Student: Which surface does the nanobody cover on this plasmid stabilization protein from Hyphomicrobiales?

Target: MSRLLLTEKAVGDLEKFGDDIALYSPTGAERIIARIEEIVSLLRDFPRIGTPRDDIERGMRIFPVGNYLILFGALDDGVEIVRVVDGRSHPRRWL

Starting nanobody: DVQLVESGGGVVQPGGSLRLSCVASGYTFSIFAMGWYRQAPGKEREKVAHIISDGSTAYADSAKGRFTISRDESKNTVYLQMNSLRPEDTAAYYCRAHGGYGEESYWGQGTLVTVSS

Computed backbone of the complex, before any changes:
């Protein structure tokens, strides 16, 4: 049985993005959050998809969802979601 | 735009088999995952099986050992072979495609599977 772990930072990222977008488009906020959650569910089943980014942190991987990047790492039995970031921001802000 | 057309649903007795097909057309980008979901009356839609571009597959616990997802890239078609069907497998079955760096996703219109004596 595969595990799904979200860091406190990743949970905070999703809350912040949801809140920020909802100020201008409540339906847009719901749509992107639901889409990210669906992709996270796929990453749980296929934790080695996406692009390796060992330059950011050893074992780190990214997967894009629109303008956002899901930063995650594979576990022996699942996936850990480390951050969800605006892919247009500088990588130094990702961790 | 991408169109997904399911077929192969029907009425079958418990213990029977059905093969669902989903034909994808109209896409201009790589599809990295395709899968099947189902929704029984009064229930939320649930994941059944997925196949990704490298051929790897994953199944919901309720499907393992009985259902097999496969892909025929030459026909842009994904299949769900359903064996040992049970009344609780009765649902509308929907094809799902994911592409465009995860931003693009599409649903089919669904095909009904009824398992009853």
């Amino acid at each position: 049985m595969s595990r799904l772990l979200l860091t406190e930072k990743a949970v905070g990222d999703l809350e912040k993005f949801g809140d920020d977008i909802a100020l201008y488009s409540p339906t847009g906020a719901e749509r992107i959050i639901a889409r990210i959650e669906e992709i996270v569910s796929l990453l749980r089943d296929f934790p080695r998809i996406g692009t390796p980014r060992d330059d950011i942190e050893r074992g780190m991987r990214i997967f894009p969802v629109g303008n956002y990047l899901i930063l995650f790492g594979a576990l022996d039995d699942g996936v850990e979601i480390v951050r969800v970031v605006d892919g247009r921001s500088h990588p130094r802000r990702w961790l | 735009d991408v169109q997904l057309v399911e077929s192969g649903g029907g009425v079958v007795q418990p213990g029977g088999s059905l093969r669902l097909s989903c034909v994808a057309s109209g896409y201009t980008f790589s599809i990295f995952a395709m899968g099947w979901y189902r929704q029984a009356p009064g229930k939320e839609r649930e994941k059944v099986a997925h196949i990704i571009s490298d051929g790897s597959t994953a199944y919901a616990d309720s499907a393992k050992g009985r259902f097999t997802i496969s892909r025929d890239e030459s026909k842009n078609t994904v299949y769900l072979q359903m064996n040992s069907l049970r009344p609780e497998d009765t649902a509308a079955y929907y094809c799902r495609a994911h592409g465009g760096y995860g931003e693009e996703s599409y649903w089919g219109q669904g095909t009904l599977v009824t398992v009853s004596s």

Tutor: It covers a helical face around the target's E38, I39 and L42, the adjoining F46, and a strand bearing F63 and P64. All structures and outcomes here are model predictions, untested by experiment. Nanobody numbering is sequential, and each round modifies the template, the best design so far.

Student: What does A33V/G100N do?

Tutor: It ranks far worse. Neither original residue touches the target steadily, and the variant has no reliable pose, so contacts offer no explanation.

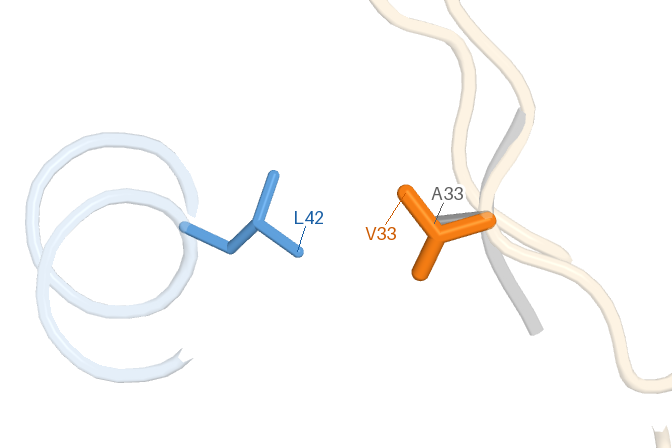
A33V is overlaid on the template pose near L42, with the old side chain gray, the new orange and target residues blue. Only one of the repeated predictions is pictured each time, with dashes for its possible hydrogen bonds; the discussion ignores those that don't recur across predictions.

Student: And I52G/A58G/S105L?

Tutor: The calculation strongly disfavors it. In the template, CDR2's I52 and A58 rest against the target's F46, while S105 grazes its R35. The complex becomes uncertain, perhaps because the glycines strip away nonpolar cover from F46.

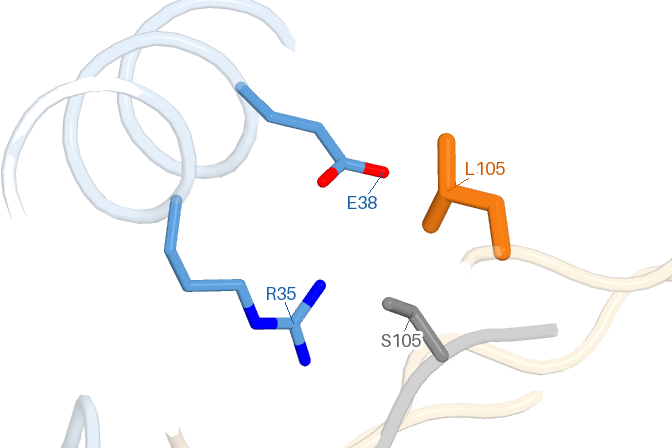
S105L appears with the target's R35 and E38.

Student: How about I52D/S56G/E103P?

Tutor: This is much less likely to bind, by the model, and cannot be placed reliably. I52 and S56 both lean on the target's F46, where a carboxylate and a glycine would be poor partners. Proline could also distort CDR3.

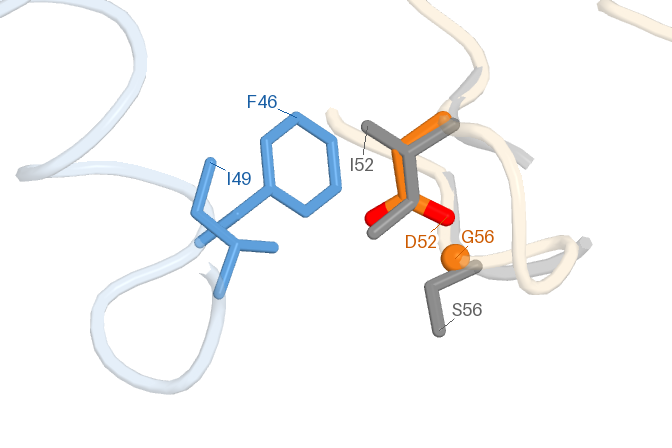
I52D/S56G is overlaid on the template pose beside the target's F46 and I49.

Student: What about F32Y/Y101M?

Tutor: It is computed to be highly unfavorable, with no dependable pose. CDR1's F32 nestles among the target's I39, L42 and F63, where a hydroxyl may be costly to bury. Replacing Y101 also removes a ring from the target's P64.

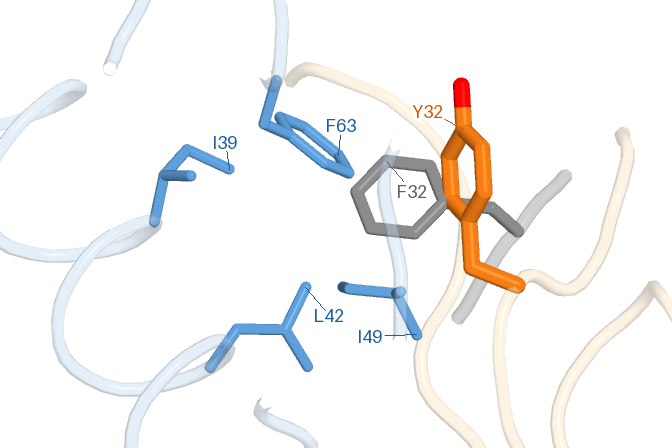
F32Y is shown with the target's I39, L42, I49 and F63.

Student: How does A58I/G102V fare?

Tutor: Far worse in rank, without a settled pose. A58 fits against the target's D45 and F46, where isoleucine might crowd. G102 has no steady contact, but valine could restrict CDR3's backbone.

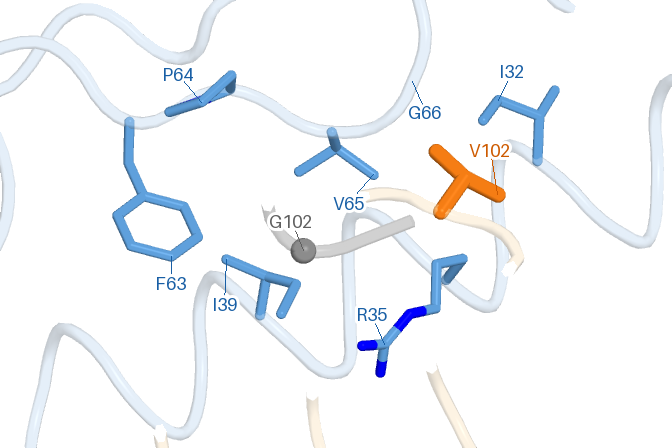
G102V is overlaid on the template pose near the target's R35, I39 and F63 through G66.

Student: And E103Y/S105I?

Tutor: The pair is heavily disfavored by the calculation. Both original residues only brush the target's R35, which hardly explains why the binding geometry becomes uncertain.

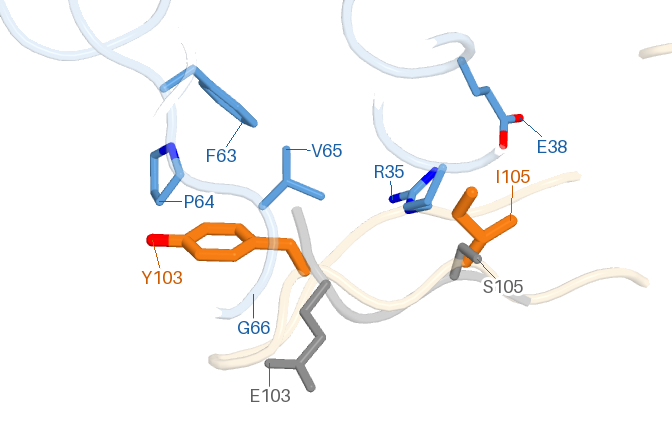
E103Y/S105I is overlaid on the template pose near the target's R35, E38 and F63 through G66.

Student: What happens with H98F/G100N/Y101N?

Tutor: It ranks far better and becomes the template. H98 lay against the target's E38 and L42; F98 meets I39 and L42, plausibly a better match for a nonpolar ring. N100 grazes the target's F63 and P64. N101 keeps tyrosine's contact with P64, adds V65 and hydrogen-bonds to the G66 backbone. The binder's G102 also gains a backbone hydrogen bond with P64. No single replacement can take the credit.

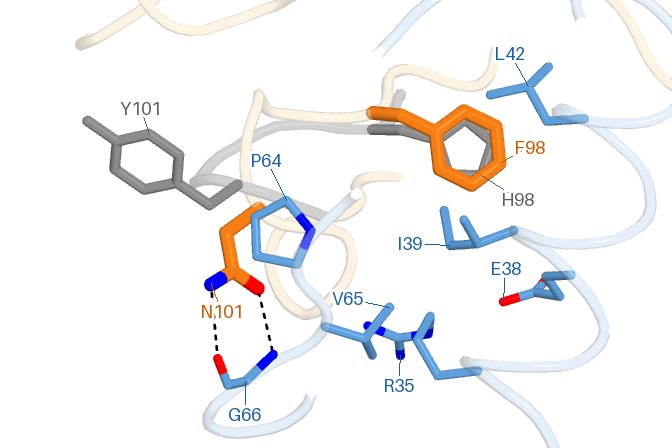
H98F/Y101N appears with the target's E38, I39, L42 and P64 through G66.

Student: What does G99K/N101D/S105D do to that template?

Tutor: Binding becomes much less likely, by the model, and no clear pose emerges. Aspartate cannot donate a side-chain hydrogen bond to the target's G66 as N101 could. Lysine brings bulk and charge near its F63, and S105, now hydrogen-bonded to its R35, changes too. Any could contribute.

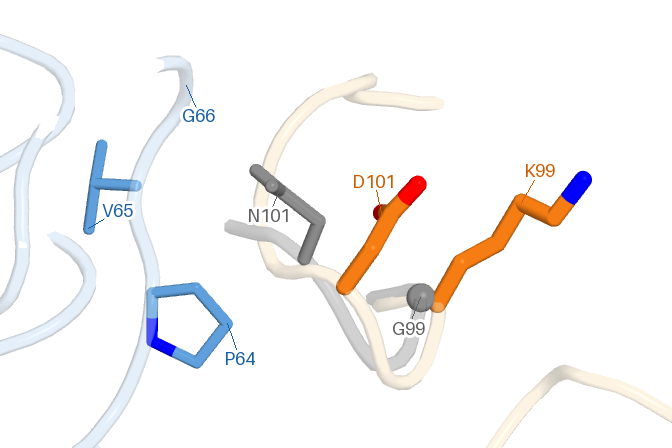
N101D/G99K is shown near the target's P64, V65 and G66.

Student: And T28I/E103I/E104D?

Tutor: It ranks about the same, so the template stays. Position 28 remains off the interface, and 104 still skims the target's R35. I103 retains the backbone hydrogen bond to R35 and the G66 contact, adding V65. N101 gains a backbone bond with G66, but K47's bond to the target's S41 goes, as does packing on its I39 and P64. Gains and losses may cancel.

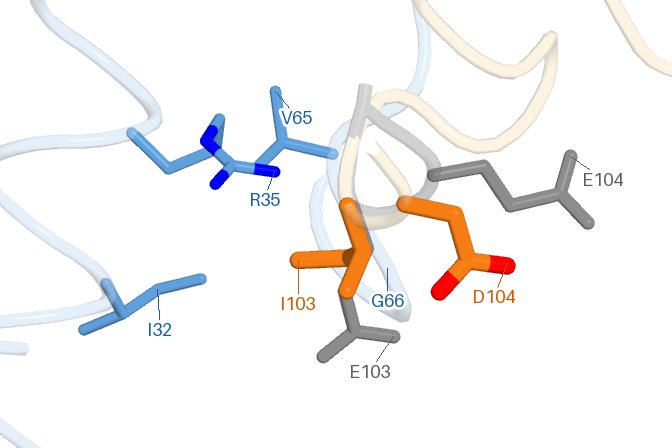
E103I/E104D appears with the target's I32, R35, V65 and G66.

Student: How about F98M/G99Y?

Tutor: The calculation disfavors it sharply and yields no trustworthy pose. Flexible methionine may cover the target's I39 and L42 less well than F98, or tyrosine may not fit where G99 skirts its F63.

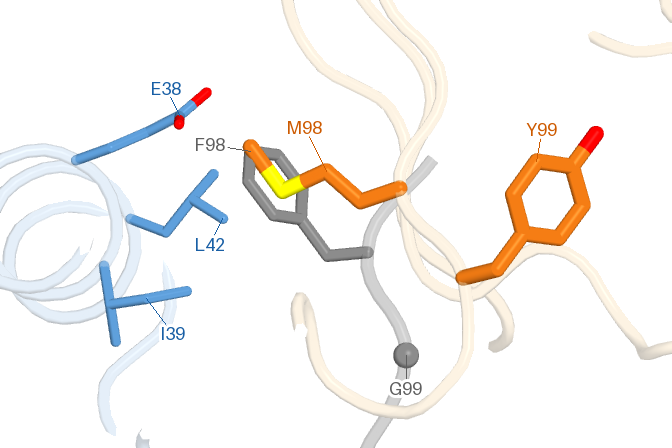
F98M/G99Y is shown with the target's E38, I39 and L42.

Student: What about I31L/N101F?

Tutor: This ranks far worse, with its placement unresolved. I31 has no steady contact, so suspicion falls on phenylalanine, which cannot reproduce N101's side-chain hydrogen bond to the target's G66.

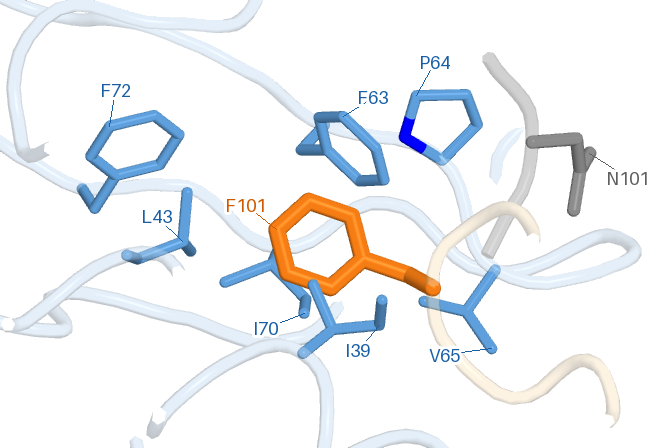
N101F is overlaid on the template pose near the target's I39, L43, F63, P64 and V65.

Student: And F32V/A33V?

Tutor: It is computed to be highly favorable and is carried forward. F32 touched the target's L42, I49 and F63; V32 keeps only F63, while V33 packs against L42, which alanine only grazed. The binder's I52 reaches the target's I49 and D54 forms a salt bridge with its R48, though K47's bond to S41 disappears. Shrinking one side chain may make room for its neighbor. A33V, like G100N, was in the first round's losing pair, so context evidently matters.

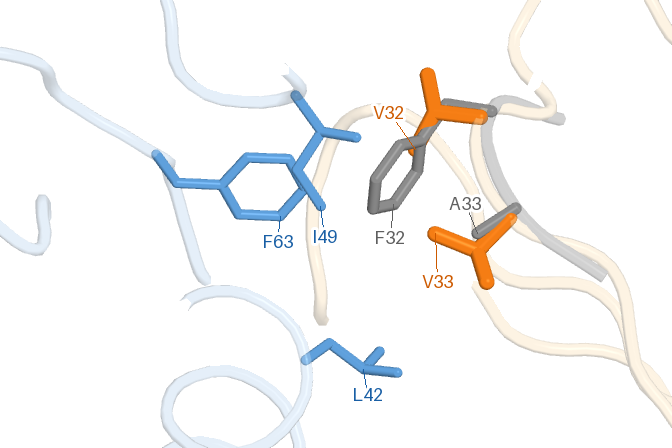
F32V/A33V appears with the target's L42, I49 and F63.

Student: What does A58Y/N100Y do?

Tutor: By the model, it is far less likely to bind. Y58 meets the target's D45 and F46 as alanine did, and Y100 still only brushes its F63 and P64. K47 regains its bond to S41, but V32 loses F63. The added bulk may shift the binder, though these contacts scarcely explain so large a drop.

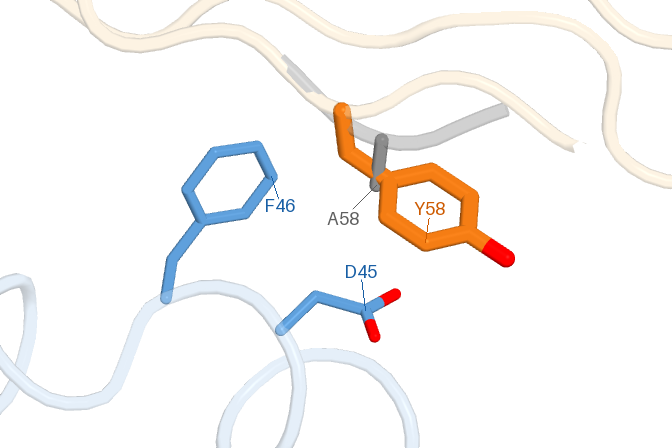
A58Y is shown with the target's D45 and F46.

Student: How does H50F/I52Y fare?

Tutor: It is computed to be very unfavorable and has no credible pose. H50 already covers the target's L42 and F46, and I52 its F46 and I49. Two larger rings may overfill that space.

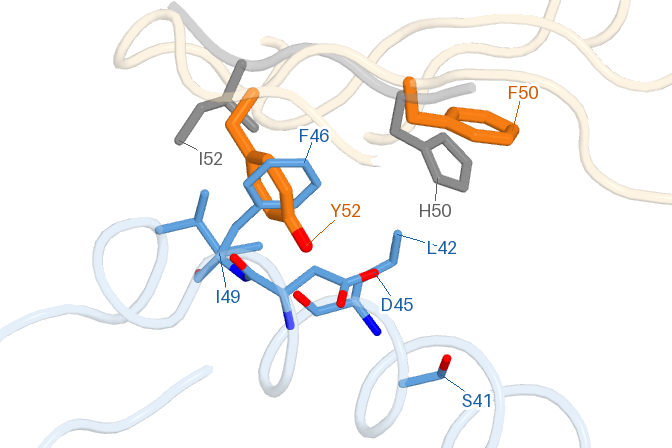
H50F/I52Y is overlaid on the template pose near the target's L42, D45, F46 and I49.

Student: And D54Y/R96S?

Tutor: It ranks much worse, leaving the pose in doubt. Two salt bridges become impossible: D54 to the target's R48, and R96 to its E38. That probably outweighs relieving the repulsion between R96 and the target's R35.

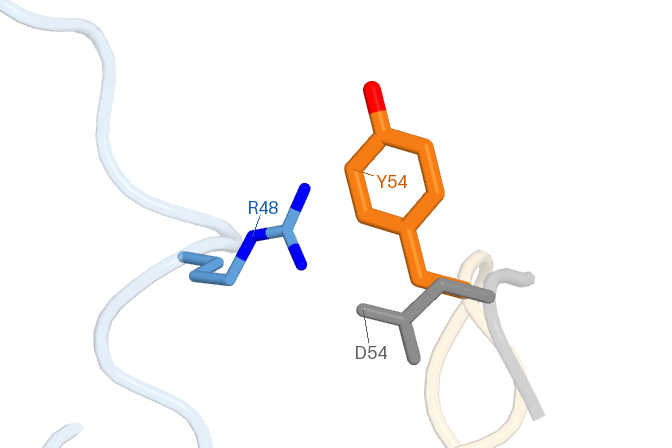
D54Y is overlaid on the template pose beside the target's R48.

Student: What about T57S/G99A?

Tutor: The calculation favors it, making it the template. Position 57 still grazes the target's F46, and 99 its F63. Elsewhere, V32 gains the target's I49, N100 settles against F63, and G102 makes a backbone bond with G66. R96 no longer sits close to R35, while the K47 and D54 salt bridges to the target's D45 and R48 are lost. The benefit seems indirect, perhaps from a subtle repositioning.

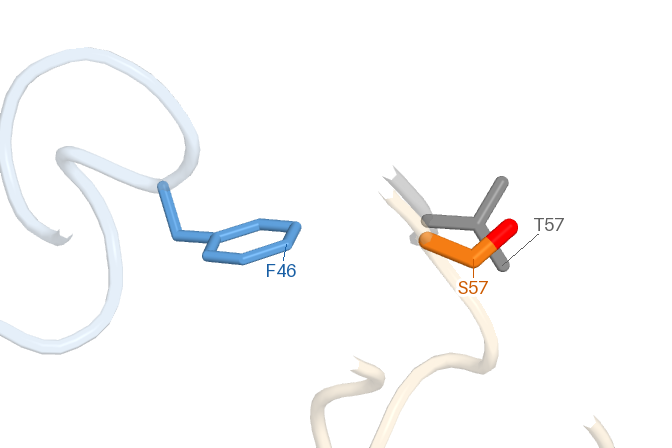
T57S appears beside the target's F46.

Student: Which design is best overall?

Tutor: The one carrying F32V/A33V/T57S/H98F/G99A/G100N/Y101N. It ranks far better than the start, with a confidently predicted interface.

Final nanobody: DVQLVESGGGVVQPGGSLRLSCVASGYTFSIVVMGWYRQAPGKEREKVAHIISDGSSAYADSAKGRFTISRDESKNTVYLQMNSLRPEDTAAYYCRAFANNGEESYWGQGTLVTVSS

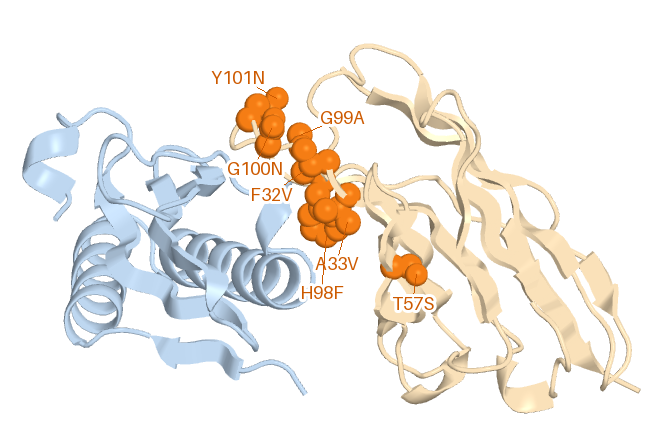
The whole final complex shows the target in pale blue, the binder in pale orange and side chains differing from the start as orange spheres.

Student: So what does this target want from a binder?

Tutor: The predictions favor closely fitted cover for its nonpolar patch. On the binder, that means F98 against I39 and L42, valines at 32 and 33 across L42, I49 and F63, and H50, I52, S56 and a small A58 around F46.

At the rim, they favor polar partners: R96 for the target's E38, E104 for its R31, and G102's backbone for its R35 and G66. Asparagines at 100 and 101 and a small residue at 99 suit the neighboring strand.

They argue against bulk at 58 or 99, glycine, aspartate or tyrosine at 52, swapping N101 for aspartate or phenylalanine, and removing R96. Because every replacement comes with others, these preferences are inferences from combinations.